The target is a DUF5626 family protein: MNYTTGSTMYLPYGSYTRKVTGTSIAVSMGFTAKTYVSKNTANTKITSATNPWGQAWLGSLDTPTLSRPSKKSAKVTSQFTNNVASTTVWVKGTIVENHKLVTTYFL

The starting binder is a nanobody, numbered sequentially rather than by an antibody scheme: QVQLQESGGGLVQAGGSLRLSCAASGHISDDYIFGWFRQAPGKEREFVGAINLLVDKTSYADSVKDRFTISRDNAKNTVYLEMNNLKPEDTAVYYCAAVTLGAFSVTDPERYAYWGQGTQVTVSS

Computed backbone of the complex, before any changes:
Amino acid sequence: MNYTTGSTMYLPYGSYTRKVTGTSIAVSMGFTAKTYVSKNTANTKITSATNPWGQAWLGSLDTPTLSRPSKKSAKVTSQFTNNVASTTVWVKGTIVENHKLVTTYFL
Amino acid sequence: QVQLQESGGGLVQAGGSLRLSCAASGHISDDYIFGWFRQAPGKEREFVGAINLLVDKTSYADSVKDRFTISRDNAKNTVYLEMNNLKPEDTAVYYCAAVTLGAFSVTDPERYAYWGQGTQVTVSS
């Protein structure tokens, strides 16, 4: 599956709130993640994902929905529609290497 | 509650420039979209452009693309519309509008929750 790698944020130990966003010419989408980073890496996780949003610049979006592919990832998904096609679009935040929140998206 | 006040309108000759300001009061965060709309006498309100403050992305109507620029001043809760190479058909009352992030098209005025009172722009030949 083709996707774009967006920002990478450094995560200090402890709990923080982060905005996860992606933008294309047609669509912007995002959500709020709370992250917890532990020295014991098995305990590192996204503790919550909230406030999904989506904005169509050149078409329409269905109400965005949040999902949890794993304890270290959260994803917002919507259906984008224009006069040519309808397509599933998404933005995902993933904790990798214990200290990095990496955004990927298909918009 | 958010209150919006436009300023910077006036009379200008064709080819000239103006910068409109939209000052927001009340509780504002980066989780807002600001839109500019305009209405000429006898015509429907028309989308001009919008900015999403969270991702710092702008979009414009085709009729003003490359002539108008939307920017913001984070320190003052103010959004600007810089209008260059003005034409007589740009004559209208210009409105600033705002809404929190959600699922919608930025061009639809019915989606905006807060509106300013408008500022007149008149472009003479």

The structures and binding effects described here, however plausible, are computed and have not been measured.

When L101F+S105T is introduced into the starting template, predicted binding declines. In the binder's CDR3, L101 rests against target W53, while S105 only grazes target A56 and G59. Both replacements add bulk while keeping similar chemistry. The variant has no reliable modelled pose, so contacts cannot explain the decline, and the template stays as it is.

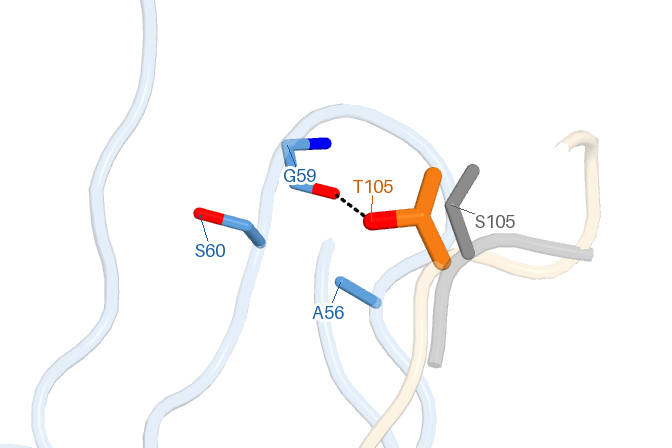
S105T near target A56, G59 and S60, with the old side chain in gray, the new one in orange and target residues in blue. Only one of the repeated predictions is pictured each time, with dashes for its possible hydrogen bonds; the description keeps to bonds found in a majority of the models.

Incorporating N52K+L101V+G102Q+F104R is predicted to reduce affinity sharply. In the template, N52 of CDR2 hydrogen-bonds to target Q55 and lies against target W57, while binder G102 and F104 pair their backbones with target G54 and A56. A long, charged lysine may fit poorly at 52, and glutamine at 102 may distort the pairing, but no dependable pose emerges to confirm either idea.

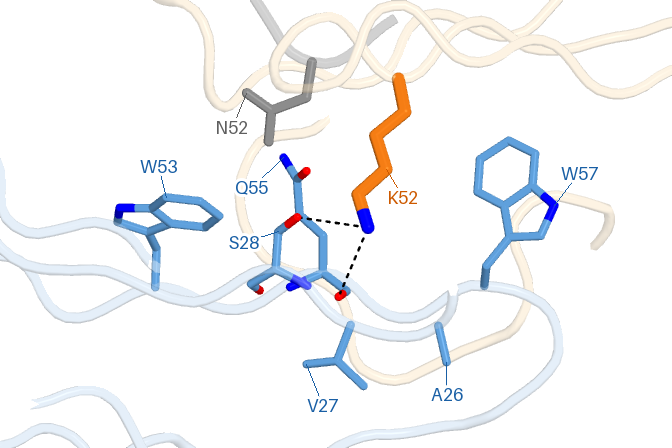
N52K beside target W53, Q55 and W57.

I33L+L54F+K57L+G102H on the binder: predicted binding is down against the template. I33 in CDR1 touches target Q55, and L54 in CDR2 covers target K19, T21 and W53. Binder K57 lies along target T23 and W57 and hydrogen-bonds to the backbone of target S24, which a leucine side chain cannot do. The variant's placement is uncertain, and no single replacement can be blamed.

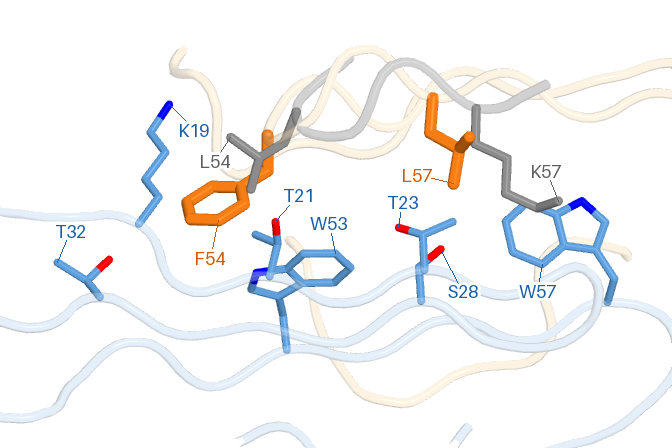
K57L and L54F with target K19, T21, T23, W53 and W57.

The I51A+L54Y+G102R+V106A variant is expected to bind much worse than the template. Binder I51 only brushes target W57, but V106 sits against both Q55 and W57 of the target. Alanine offers less surface for that packing, and arginine at 102 removes glycine's backbone freedom. Either could contribute, though the new contacts are unresolved.

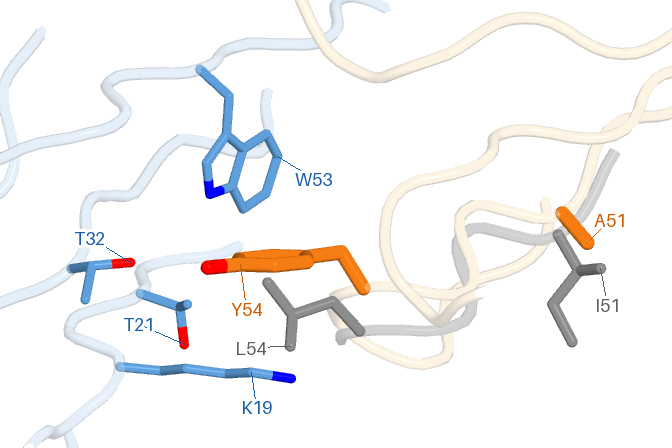
L54Y and I51A with target K19, T21 and W53.

Versus the template, I33S+N52L+G102E+V106P is predicted to be a far weaker binder. Three of the original residues, I33, N52 and V106, contact target Q55. Serine reduces the nonpolar surface there, leucine lacks asparagine's hydrogen-bonding amide, and proline constrains the loop. The variant cannot be placed reliably.

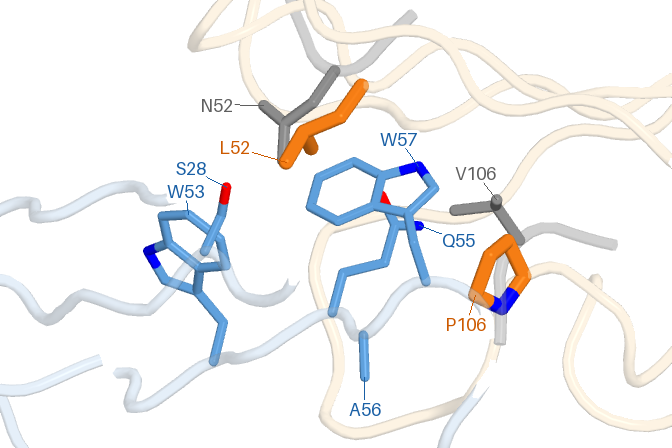
N52L and V106P around target Q55, A56 and W57.

The N52F+K57L+G102R+V106I variant shows greatly reduced binding in the prediction. Binder N52 and K57 both combine packing against target W57 with a hydrogen bond nearby. Purely hydrophobic side chains could supply only the packing, which may be part of the problem, alongside another loss of G102. No trustworthy pose is available.

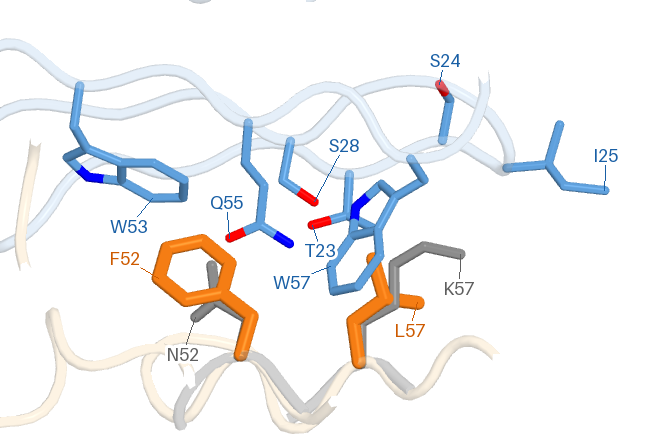
K57L and N52F, overlaid on the template's pose, near target S24, Q55 and W57.

When L54F+V55Y+G102E+S105R enters the template, computed binding falls steeply. Binder L54 and V55 share a patch formed by target T21 and W53. Two aromatic rings might crowd it, but CDR3 also gains two charges, and without a settled pose these effects cannot be separated.

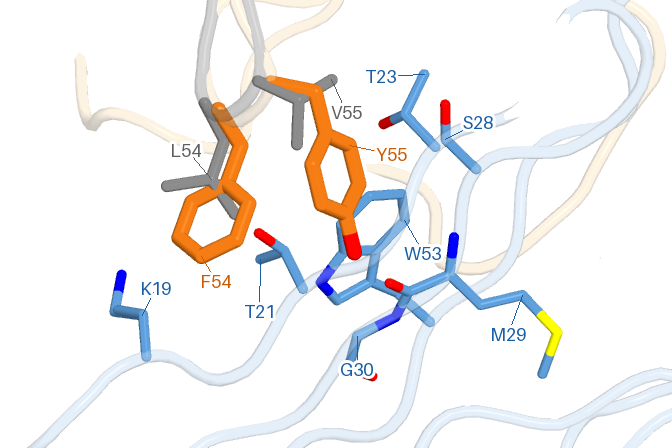
V55Y and L54F, overlaid on the template's pose, near target K19, T21 and W53.

Incorporating D31W+I33L+V55H+V106H is expected to cut affinity heavily. Tryptophan cannot keep the salt bridge between D31 in CDR1 and target K19, and the histidines put polar rings where compact valines meet the target. The binding geometry is unclear, but keeping binder G102 is evidently not sufficient.

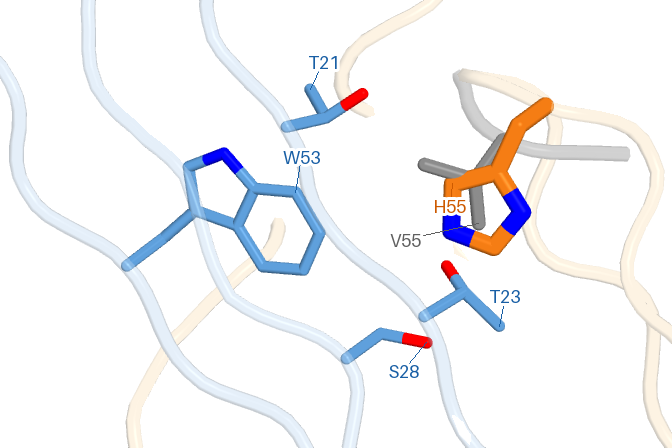
V55H, overlaid on the template's pose, beside target T21, T23 and W53.

N52L+L101P+G102S+V106I on the binder: predicted binding is far below the template's. Leucine gives up the side-chain hydrogen bond to target Q55, while proline and serine restrict CDR3 just where it meets target W53 and G54. Both are plausible costs, although the variant has no convincing pose. The starting sequence remains the template.

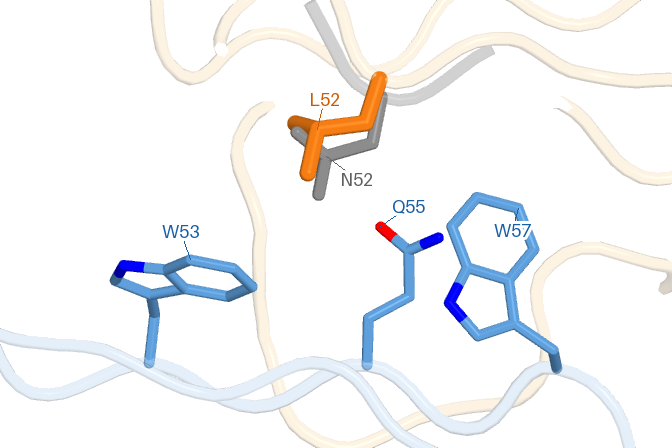
N52L, overlaid on the template's pose, among target W53, Q55 and W57.

The I33V+S105T variant is predicted to bind better, and it becomes the template. The smaller V33 still touches target Q55. Where S105 made only glancing contact, T105 hydrogen-bonds to the backbone of target G59, perhaps because its branched side chain steadies the local geometry. S105T also appears in the unsuccessful pairing with L101F, so it cannot take the credit alone.

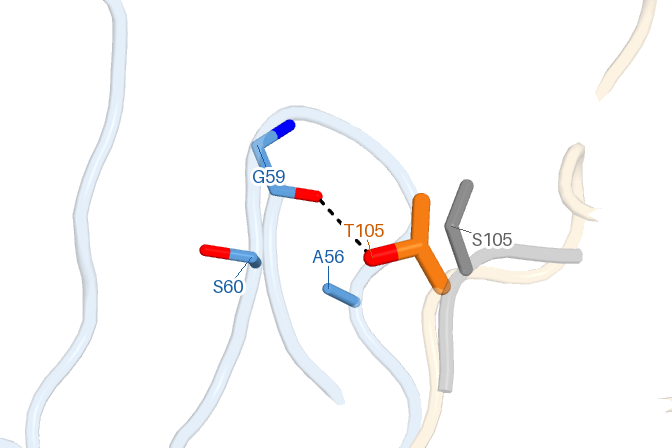
S105T next to target A56, G59 and S60.

Versus this template, T105L+V106Y is modelled as a much weaker binder. T105 supplies the bond to target G59, and binder V106 both nestles against target Q55 and W57 and pairs its backbone with target A56. Larger side chains may not fit so close an approach, though the variant's own contacts are undetermined.

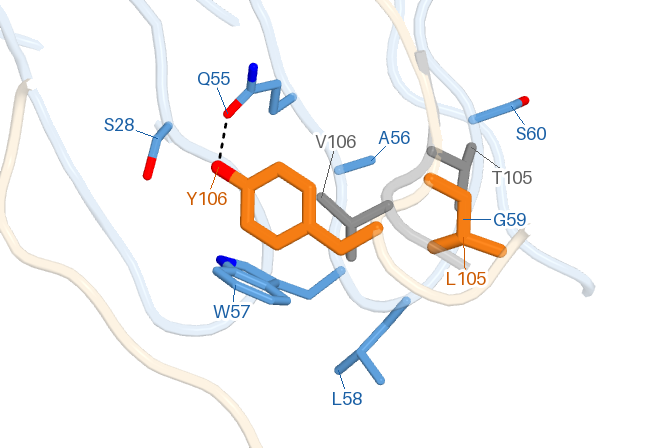
V106Y and T105L along target Q55, A56, W57 and G59.

The L101F+A103T variant shows improved predicted binding and is carried forward. F101 keeps the contact with target W53, now ring against ring. A103 reached only target P64, whereas T103 also touches target L61 and hydrogen-bonds to the backbone of target G54. These gains apparently outweigh binder V55 losing contact with target W53, although neither replacement is tested alone.

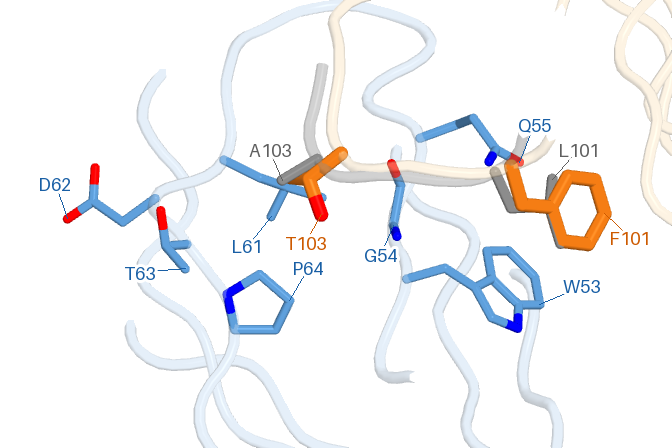
A103T and L101F with target W53, G54, L61 and P64.

When N52L+F101L is introduced, predicted binding drops sharply. L52 still touches target Q55 but loses both the hydrogen bond to it and the contact with target W57. L101 lies against target W53 and Q55. Since earlier templates tolerate leucine at 101, the loss of N52 is the likelier main cause.

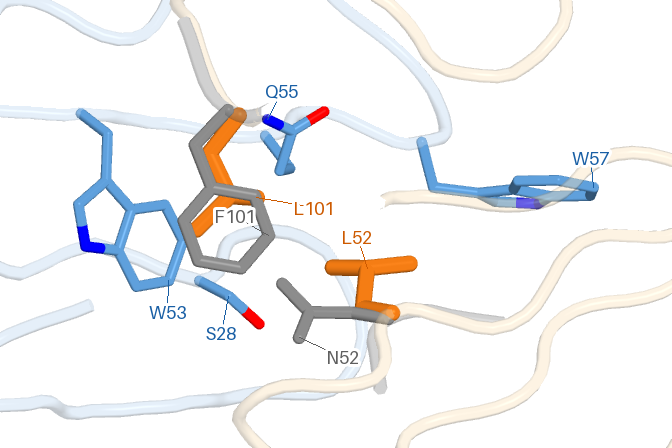
N52L and F101L beside target W53, Q55 and W57.

Incorporating N52L+F101P is computed to lower affinity greatly. The amide at binder position 52 is lost again, and proline replaces the ring that meets target W53. Proline may also bend the backbone next to binder G102, but the pose is too uncertain to tell.

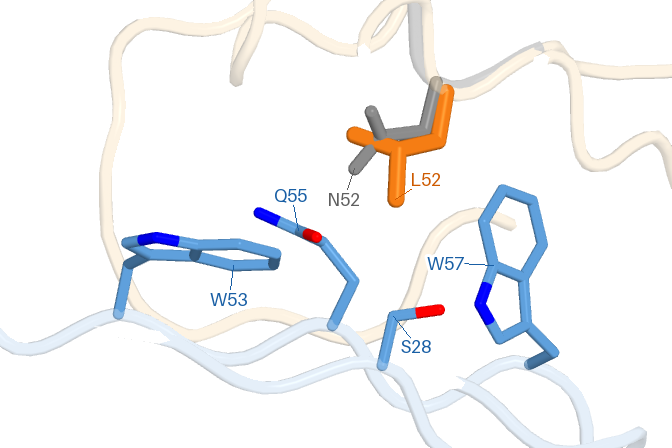
N52L with target S28, W53, Q55 and W57.

Y32F+T58I+F104Y+R111K on the binder: predicted binding is up, and all four replacements join the template. Y104 retains the backbone bonds to target G54 and A56 and the packing against target Q55, and adds a hydrogen bond to that glutamine, presumably through its hydroxyl. Binder F101 now reaches Q55 too, while T103 loses its bond to target G54. Binder positions 32, 58 and 111 make no steady target contact before or after, so F104Y is the likeliest contributor, though it is not isolated.

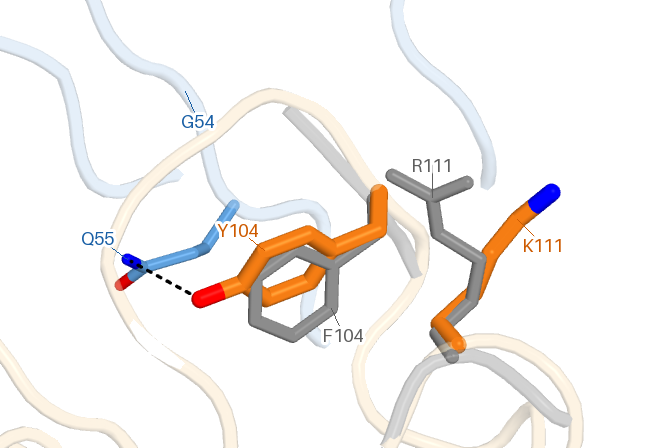
F104Y and R111K, shown with target G54 and Q55.

The T103A+T105S variant is expected to bind far worse than the new template. A103 keeps target P64 but loses target L61, while S105 preserves the hydrogen bond to target G59. A new salt bridge from binder D30 to target K19 does not compensate. This suggests that one or both threonines matter through packing or loop shape, beyond any hydrogen bonding.

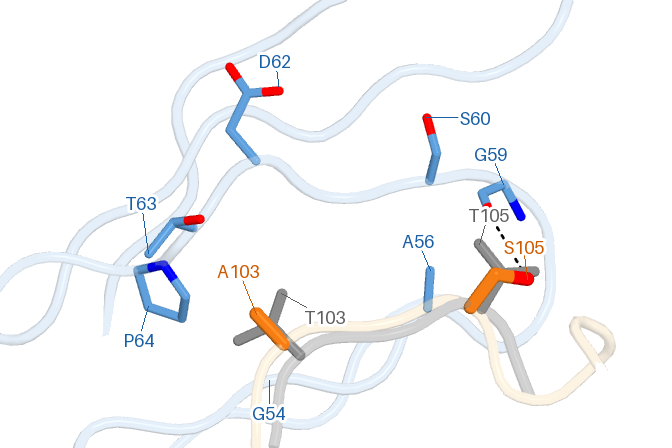
T103A and T105S near target G54, G59 and P64.

Versus the template, V55N+S59V is predicted to be much the weaker binder. In CDR2, V55 rests on target T21 and S59 on target W57. Asparagine makes the first contact more polar and valine makes the second bulkier. With no reliable pose, it is unclear which matters more.

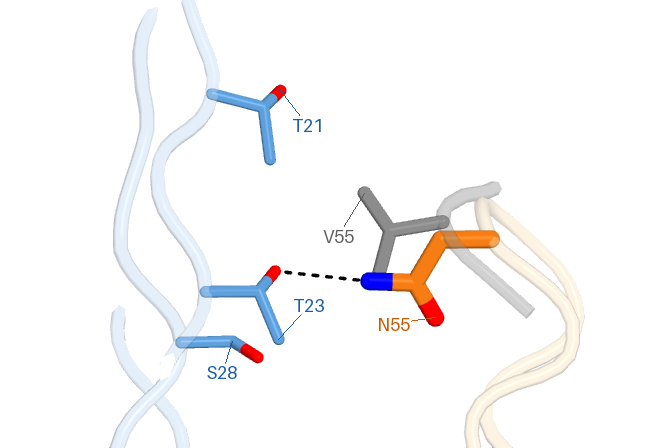
V55N beside target T21, T23 and S28.

The F101Y+Y104F variant shows reduced computed binding. Y101 only skims target W53, where F101 packed against both W53 and Q55, and F104 keeps its backbone pairing but loses the hydrogen bond to target Q55. CDR2 contacts shift too: L54 gains target T21 and W53, V55 regains target W53, and K57 loses its bond to target S24. The added packing apparently does not cover the losses.

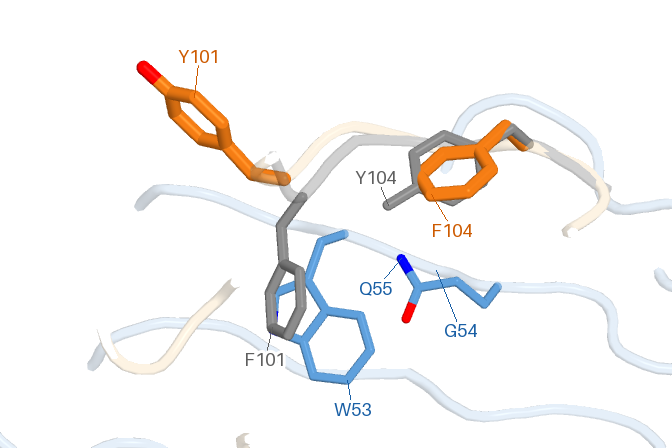
Y104F and F101Y with target W53, G54 and Q55.

When N52A+L54Q+T103R+V106F is introduced, predicted binding declines steeply, and the template is kept. Alanine removes the amide that bonds to target Q55, and glutamine replaces the leucine lying against target K19. Arginine and phenylalanine may be too large for the close-fitting CDR3. The variant cannot be positioned with confidence, so these remain inferences.

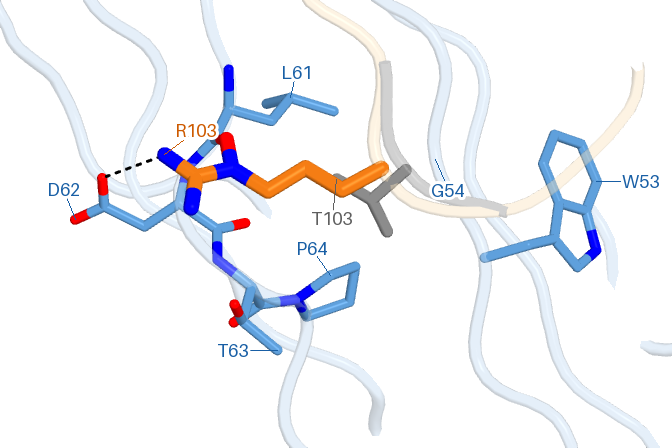
T103R near target G54, L61 and P64.

The best design carries Y32F+I33V+T58I+L101F+A103T+F104Y+S105T+R111K. It is predicted to bind far better than the start, with moderate confidence in its modelled interface.

Its sequence is: QVQLQESGGGLVQAGGSLRLSCAASGHISDDFVFGWFRQAPGKEREFVGAINLLVDKISYADSVKDRFTISRDNAKNTVYLEMNNLKPEDTAVYYCAAVTFGTYTVTDPEKYAYWGQGTQVTVSS

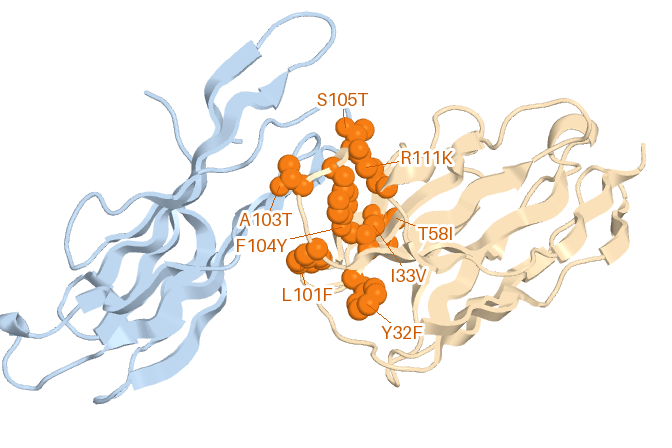
The final complex, with the target in pale blue, the binder in pale orange and side chains that differ from the start as orange spheres.

The predictions favor a binder whose CDR3 pairs with the target strand at G54 and A56, through the backbones of G102, Y104 and V106. Around that pairing, they favor phenylalanine at 101 against target W53, threonine at 103 against target L61 and P64, tyrosine at 104 bonding to target Q55, and threonine at 105 beside target G59. Compact valines at 33 and 106 and the amide of binder N52 also surround Q55. At the edges, D31 pairs with target K19, aliphatic L54 and V55 cover target K19 and T21, and binder K57 and S59 flank target W57, with the lysine also bonding to the backbone of target S24 and I25.

The predictions disfavor replacing binder N52 or G102, putting proline in the contacting stretch of CDR3, and placing rings at 55 or 106. Every variant combines several replacements, so these preferences may depend on the rest of the sequence, as the mixed results for L101F and S105T suggest.